Researcher: The target is an archaeal DUF424 domain-containing protein.

Target sequence: MILTERQTPKGLLVSVCDRNVLGETFENGDVSITVTEEFYGGEEADESEVAATLARASVANLVGERAVALAIERGHVDETNVLDIDGTPHAQFLRM

Starting minibinder sequence: SRFKKGIEIIIAFLAELLGKGSKKYKKAKKVLEKAAADYVKFAKENSDPDARKAEIRKQLKILADYFKKNFSGSLLYQTLTMLRLAKQKYVN

Predicted complex (target, then binder):
Amino acid sequence: MILTERQTPKGLLVSVCDRNVLGETFENGDVSITVTEEFYGGEEADESEVAATLARASVANLVGERAVALAIERGHVDETNVLDIDGTPHAQFLRM
Amino acid sequence: SRFKKGIEIIIAFLAELLGKGSKKYKKAKKVLEKAAADYVKFAKENSDPDARKAEIRKQLKILADYFKKNFSGSLLYQTLTMLRLAKQKYVN
Repeated sequence: MILTERQTPKGLLVSVCDRNVLGETFENGDVSITVTEEFYGGEEADESEVAATLARASVANLVGERAVALAIERGHVDETNVLDIDGTPHAQFLRM
Repeated sequence: SRFKKGIEIIIAFLAELLGKGSKKYKKAKKVLEKAAADYVKFAKENSDPDARKAEIRKQLKILADYFKKNFSGSLLYQTLTMLRLAKQKYVN
């Protein structure tokens, strides 16, 4: 998985995507997402590192089957907050 | 205020997504800051939990209407999703 983190004065912003979706655009009706390198172009990270980073996140964006499944498994994302965009899951969570 | 902190995180998210120099970011930041300030003022004068939740719902609707008018595509989707998550956390 590709992991990006950005420390801000207001909290940790985390982006995670599966390797195979980076740079892609997915569209489903009126909804689209582009998995840009600017926003998702972090470093390759294993599941353990991603899980640890998500636990510290104030807000997270996740794209792809592995990234979203991990966030659900670790209790950060409710399945009702997952959107399937052309076969690619996307989720966000906000922690406070 | 936890609602104010939530708004500040959304502002930080928009800074990363749009760039701090963009006019779209600067305008959205002002609208978000006003929503937080209006809530803080309301909360100082009203301690009833149900009244505070109603005010949060009102401010989130103002923000949603702003984003619907001024954003489109992926930006609109991501910002409305963040507002929905905020509603679930602070209103429920």

Modeller: All structures and binding changes here are computed predictions, not measurements.

Researcher: The first trial makes G6W in binder helix 1, with Q78H and K89I in helix 4. Is that likely to hurt the interaction?

Modeller: Yes, predicted binding weakens. Neither the start nor this variant is placed reliably on the target, so contacts cannot explain why. The start remains the baseline.

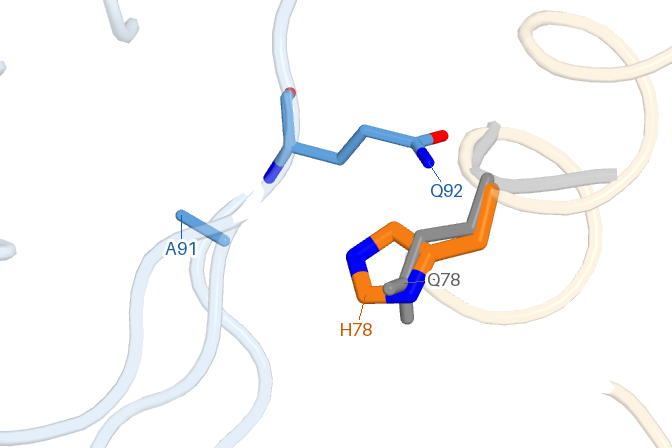
Q78H near target A91 and Q92, with the old binder laid onto the new pose, the old side chain gray, the new one orange and target residues blue. Here and below, any dashes link polar atoms that lie close in one sampled model; the description keeps to bonds found in a majority of the models.

Researcher: Does L17V, in helix 1, leave affinity intact?

Modeller: No, predicted affinity drops, and the mutation is set aside. Valine generally suits helices less well than leucine, but with the docking still uncertain, that is only a possible cause.

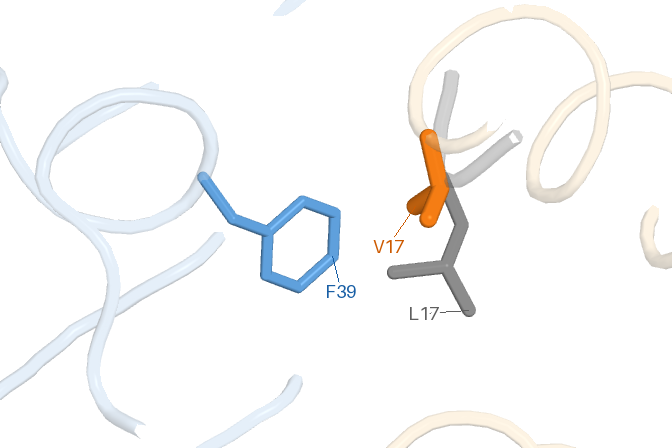
L17V beside target F39.

Researcher: What is the expected affinity change for E8D and F13W in helix 1, with T81N in helix 4?

Modeller: A large increase, making this the baseline. The binder now has a well-defined pose: its D8 forms a salt bridge with target K10, its W13 packs against target F39 and V59 and hydrogen-bonds to N61, and its N81 hydrogen-bonds to target Q92. Any of the three could contribute.

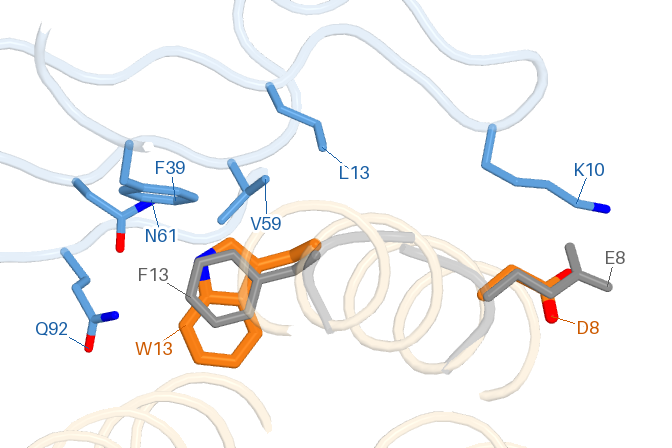
F13W and E8D among target K10, F39, V59 and N61.

Researcher: In helix 4, binder Y77 lies against target V31, L83, I85 and H90, hydrogen-bonding to the histidine. Is Y77S likely to hurt?

Modeller: Yes, predicted binding falls sharply, so Y77 stays. Serine touches target V31 and bonds to the S32 backbone, but appears too small to cover the hydrophobic patch beneath the ring.

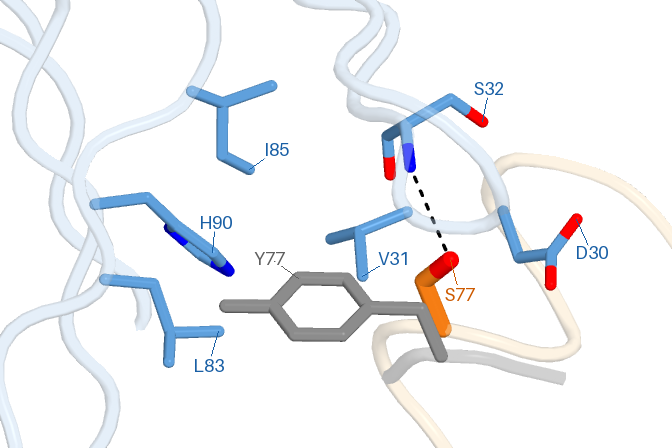
Y77S among target V31, S32, L83, I85 and H90.

Researcher: Binder I9 contacts target K10, S58, V59 and L94. Binder E16 pairs with target R6 and touches L13, while the binder's loop residue G73 grazes target S32. Do I9H, E16N and G73S leave affinity intact?

Modeller: No, predicted affinity drops steeply, and the baseline stands. The binder no longer docks convincingly. A polar ring among hydrophobic residues and the removal of a salt bridge are both plausible causes.

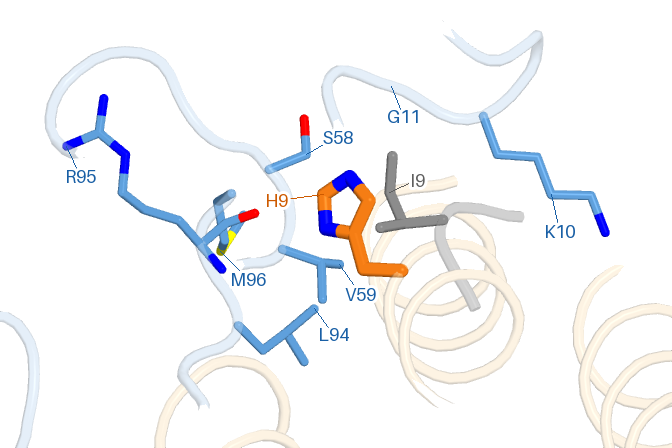
I9H near target K10, S58, V59 and L94.

Researcher: What change is expected from I9L alone, at that same helix 1 site?

Modeller: An increase in affinity, and L9 joins the baseline. Leucine keeps target K10, S58 and V59, while binder I10 takes up target L94 and binder L85 reaches target N81. Its different branching may let the helices settle better while preserving hydrophobic contact.

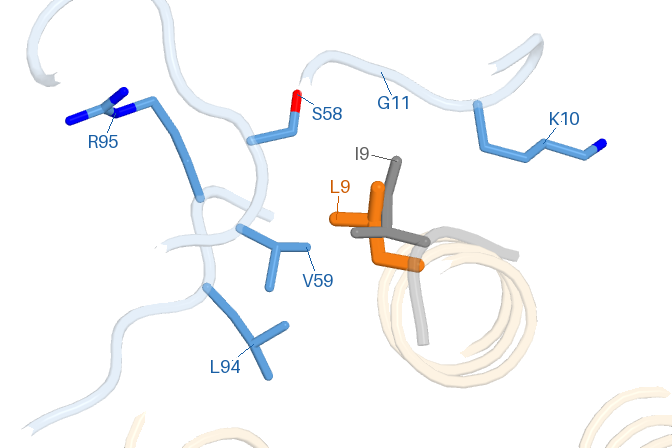
I9L near target K10, S58, V59 and L94.

Researcher: Binder D8 pairs with target K10, binder W13 meets target F39, V59 and N61, and binder L85 rests on target N81 and Q92. Are D8E, W13L and L85Q likely to hurt?

Modeller: Yes, modelled binding is far weaker, and none is kept. No dependable pose remains. Losing the ring at 13 or the hydrophobic side chain at 85 could matter, but the effects cannot be separated.

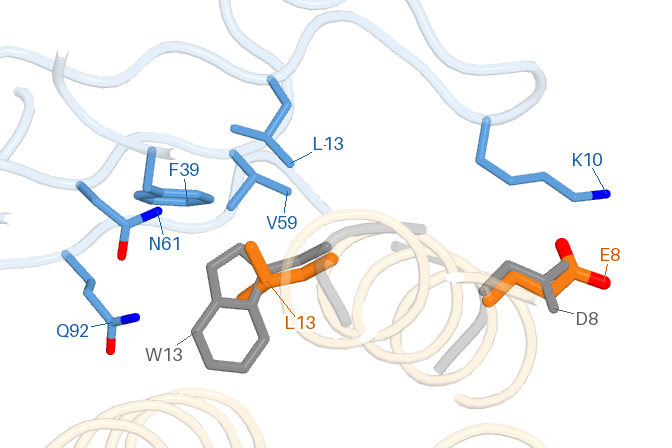
W13L and D8E among target K10, F39, V59 and N61.

Researcher: Does W13F by itself leave affinity intact?

Modeller: No, predicted affinity drops greatly, so the baseline keeps W13. Phenylalanine still meets target F39 but loses V59 and cannot hydrogen-bond to N61. In this sequence background, the larger ring and its NH group seem important.

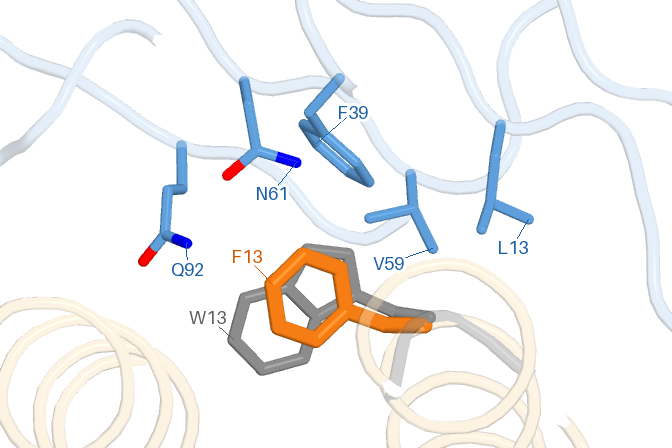
W13F beside target F39, V59 and N61.

Researcher: In helix 4, binder Q78 touches target I33 and binder R84 hydrogen-bonds to target N81. What is expected from Q78M and R84A, together with D8E opposite target K10?

Modeller: A decrease in predicted affinity, leaving the baseline unchanged. Binder E8 keeps the salt bridge, and M78 trades target I33 for a backbone hydrogen bond to target Q92. Binder A84 has no stable contact, and S74 loses its bond to target S32. Those missing polar links may account for the decline.

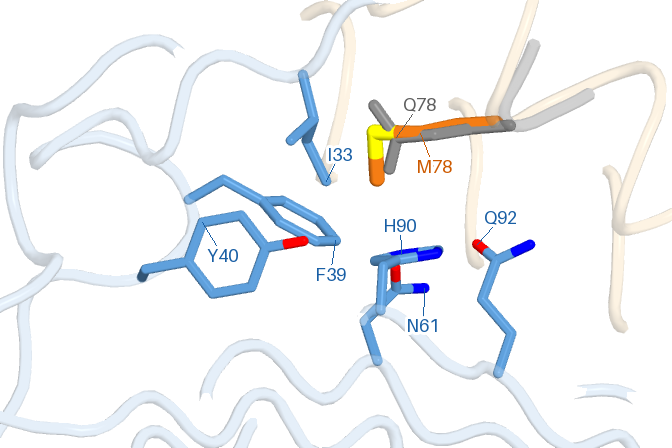
Q78M near target I33, Y40 and Q92.

Researcher: Binder K5 lies against target M96, which binder G6 only brushes. Binder S74, in helix 4, touches target I33 and hydrogen-bonds to S32 and the T34 backbone. Are K5M, G6M and S74Q likely to hurt?

Modeller: Yes, the predicted loss is large, and all are dropped. Binder M6 reaches target M96, but binder M5 makes no lasting contact. Binder Q74 loses the bond to target S32, and binder Y77 loses target I85 and its bond to H90. A longer residue at 74 might disturb that neighbouring ring, though the helix 1 mutations could also be responsible.

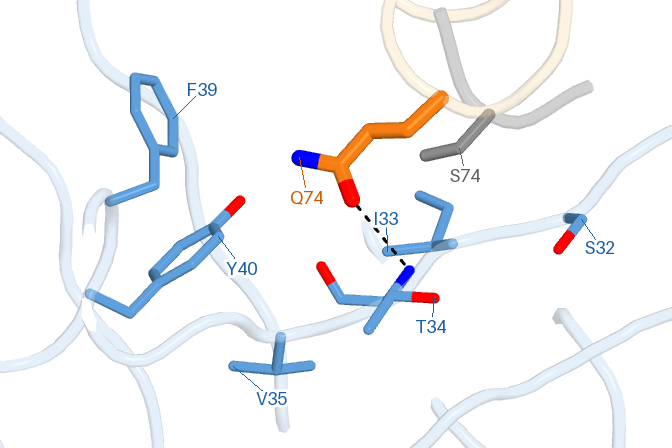
S74Q alongside target S32, I33 and T34.

Researcher: Binder A86, in helix 4, skims target L94 and M96. Does A86I, combined with K5R beside target M96 and W13F beside target F39, leave affinity intact?

Modeller: Predicted affinity actually increases, and all three enter the baseline. Binder R5 keeps target M96 and adds hydrogen bonds to S58 and the backbones of K10 and R95. Binder I86 packs against target L94 and M96, and binder F13 against target L13, F39 and N61. Since W13F alone is strongly unfavorable, arginine's extra bonds, isoleucine's bulk or both probably compensate.

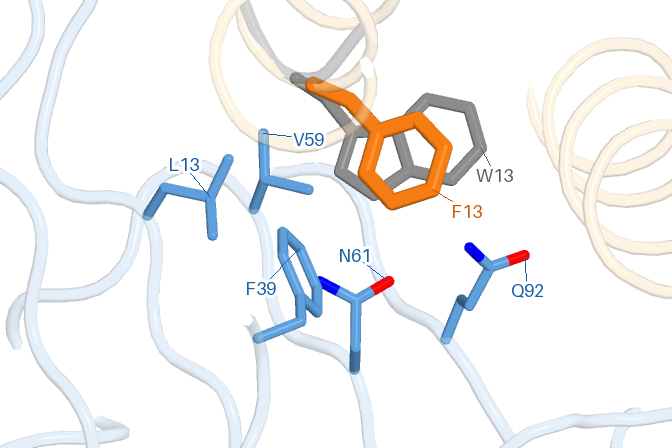
W13F among target L13, F39, V59 and N61.

Researcher: Binder S72 sits in a loop without a regular partner, Y77 covers the patch around target H90, and binder Y90 touches target M96. What is the expected affinity change for S72P, Y77H and Y90L?

Modeller: None to speak of, so the baseline holds. Binder H77 reproduces tyrosine's packing and hydrogen bond, P72 stays free, and L90 still meets target M96. Given the serine result, position 77 seems to need a ring that can hydrogen-bond, though not necessarily tyrosine.

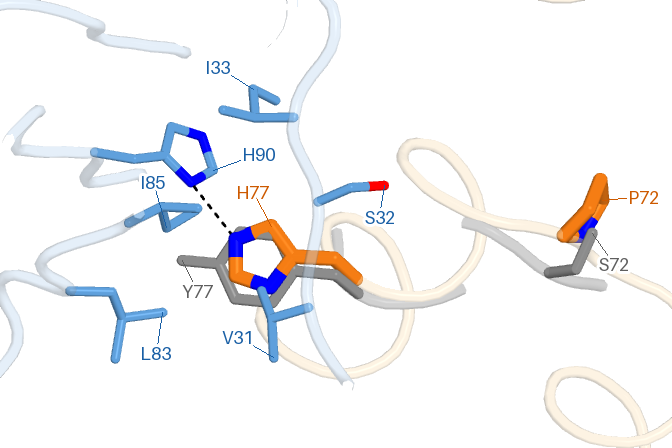
Y77H and S72P with target V31, L83, I85 and H90.

Researcher: Binder G6 grazes target M96, binder F13 contacts target L13, F39 and N61, and binder L17 shares F39. Are G6M, F13H and L17F likely to hurt?

Modeller: Yes, predicted binding weakens, and they are not kept. Binder M6 packs against target L94 and M96, and binder F17 retains target F39. Binder H13 bonds to target N61 but gives up the packing, suggesting that a hydrogen bond cannot replace hydrophobic coverage here. Binder R5 also loses target R95 and M96.

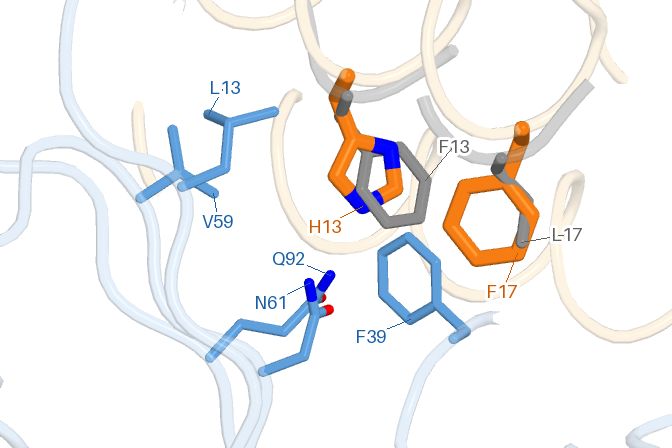
F13H and L17F near target L13, F39 and N61.

Researcher: Binder L9 now sits against target S58, V59 and L94. Does L9S leave affinity intact?

Modeller: No, computed affinity drops, so L9 stays. Serine reaches only target V59, and binder R5 loses its hydrogen bonds to the target. Leucine probably both fills this hydrophobic site and holds the arginine in position.

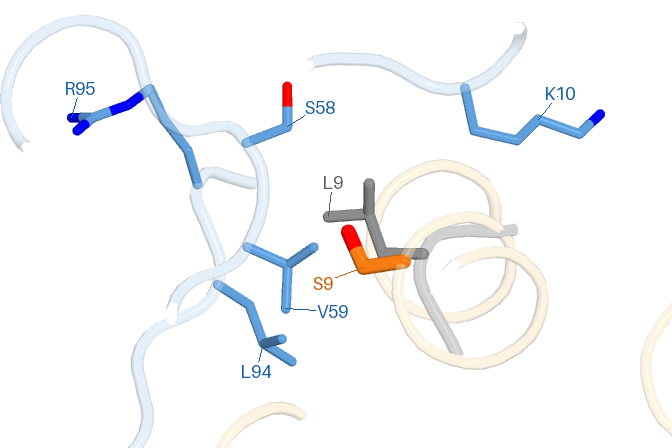
L9S near target S58, V59 and L94.

Researcher: Binder K89, near the end of helix 4, touches target M96. What is the expected affinity change for K89I?

Modeller: Essentially none, and the baseline keeps lysine. Isoleucine touches the same methionine, so lysine's hydrocarbon stem apparently serves just as well.

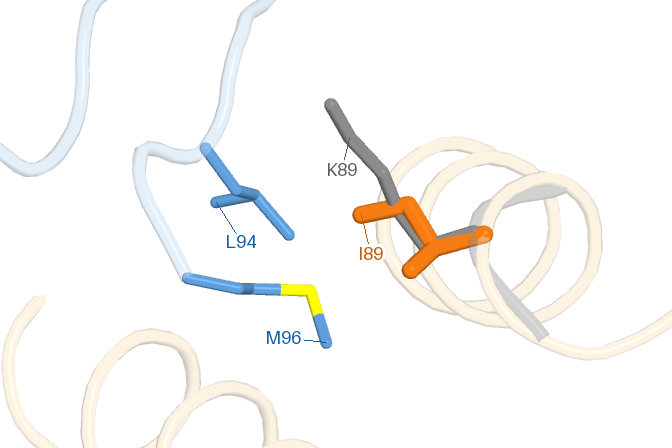
K89I beside target L94 and M96.

Researcher: Binder S74 lies along target S32 to T34, binder R84 bonds to target N81, and binder L85 contacts target N81 and Q92. Are S74Y, R84N and L85I likely to hurt?

Modeller: Yes, modelled binding declines, and the baseline stands. Binder Y74 hydrogen-bonds to target Y40 and H90 instead of S32 and T34, while binder Y77 loses target H90. Binder N84 has no consistent partner, and I85 packs against target Q92 and L94. The new tyrosine may compete with binder Y77, although shortening residue 84 could also matter.

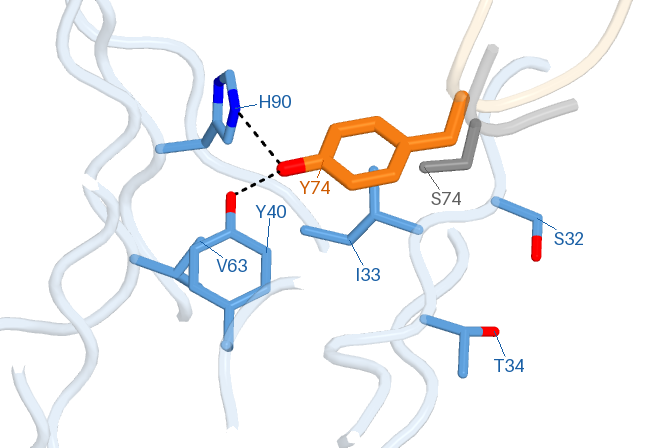
S74Y among target I33, Y40 and H90.

Researcher: Binder A12, in helix 1, rests on target T8 and K10. Does A12P leave affinity intact?

Modeller: Yes, predicted affinity is about the same, and A12 remains in the baseline. Proline keeps both partners, while binder E16 shifts its packing from target T8 and L13 to F39. Proline usually strains a helix, and the contacts do not explain its tolerance here.

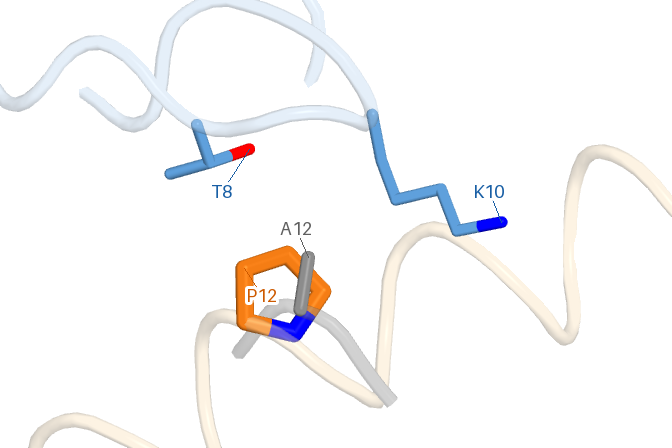
A12P beside target T8 and K10.

Researcher: What affinity change is expected from L17M, where the binder's leucine touches target F39?

Modeller: No appreciable change, so L17 stays. Methionine meets the same ring, presumably offering a comparable hydrophobic surface.

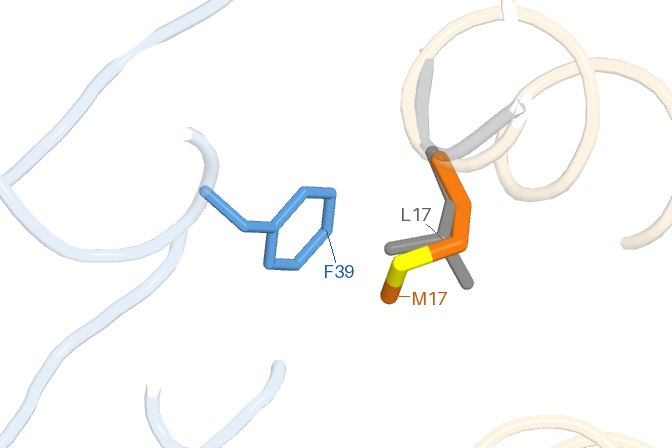
L17M beside target F39.

Researcher: Is S74N alone likely to hurt, at the binder serine that meets target S32, I33 and T34?

Modeller: Yes, predicted binding is weaker, and serine is retained. Asparagine still engages all three, but binder Q78 moves from target I33 to N61 and Q92, and binder F13 loses target L13 and N61. Even modest extra bulk may shift the interface, which would fit the glutamine and tyrosine variants too.

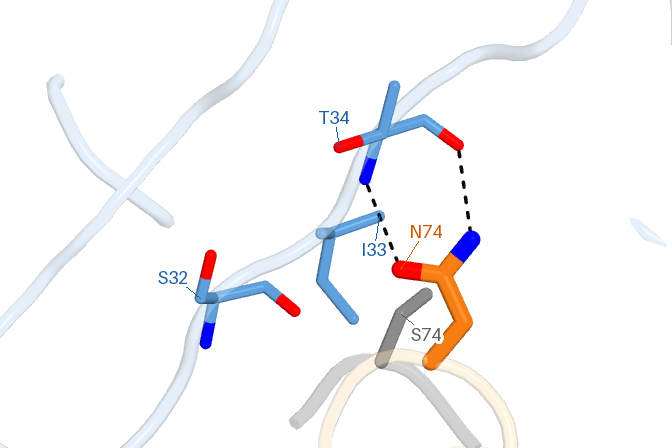
S74N alongside target S32, I33 and T34.

Researcher: Which design comes out best overall?

Modeller: The one carrying K5R, E8D, I9L, T81N and A86I, with position 13 back at its starting phenylalanine. It has a confidently modelled interface and is predicted to bind far better than the start.

Its sequence is: SRFKRGIDLIIAFLAELLGKGSKKYKKAKKVLEKAAADYVKFAKENSDPDARKAEIRKQLKILADYFKKNFSGSLLYQTLNMLRLIKQKYVN

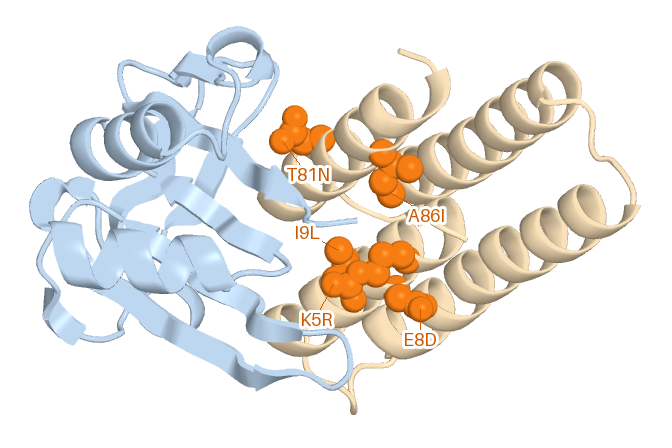
The final complex, with the target pale blue, the binder pale orange and side chains that differ from the start as orange spheres.

Researcher: What does this target want from a binder?

Modeller: The predictions favor two helices with hydrophobic contacts bordered by polar ones. On binder helix 1, they favor leucine at 9 against target V59 and L94, and a hydrophobic aromatic ring at 13 against target F39. Tryptophan is preferred in the one direct comparison, while phenylalanine does well alongside binder R5 and I86. Leucine or methionine suits 17. Around these, binder R5 bonds to target S58 and nearby backbone, and the binder's acidic D8 and E16 pair with target K10 and R6.

On helix 4, they favor a small serine at 74 beside target S32 to T34, and a hydrogen-bonding ring at 77 against target V31, L83, I85 and H90. The best design also places binder N81 and L85 against target Q92, binder R84 against target N81, and binder I86 against target L94 and M96. Support for those four, and for 5, 8 and 16, comes only from combined mutations.

The predictions argue against serine at 9 or 77 and larger residues at 74, and, less directly, against leucine or histidine at 13.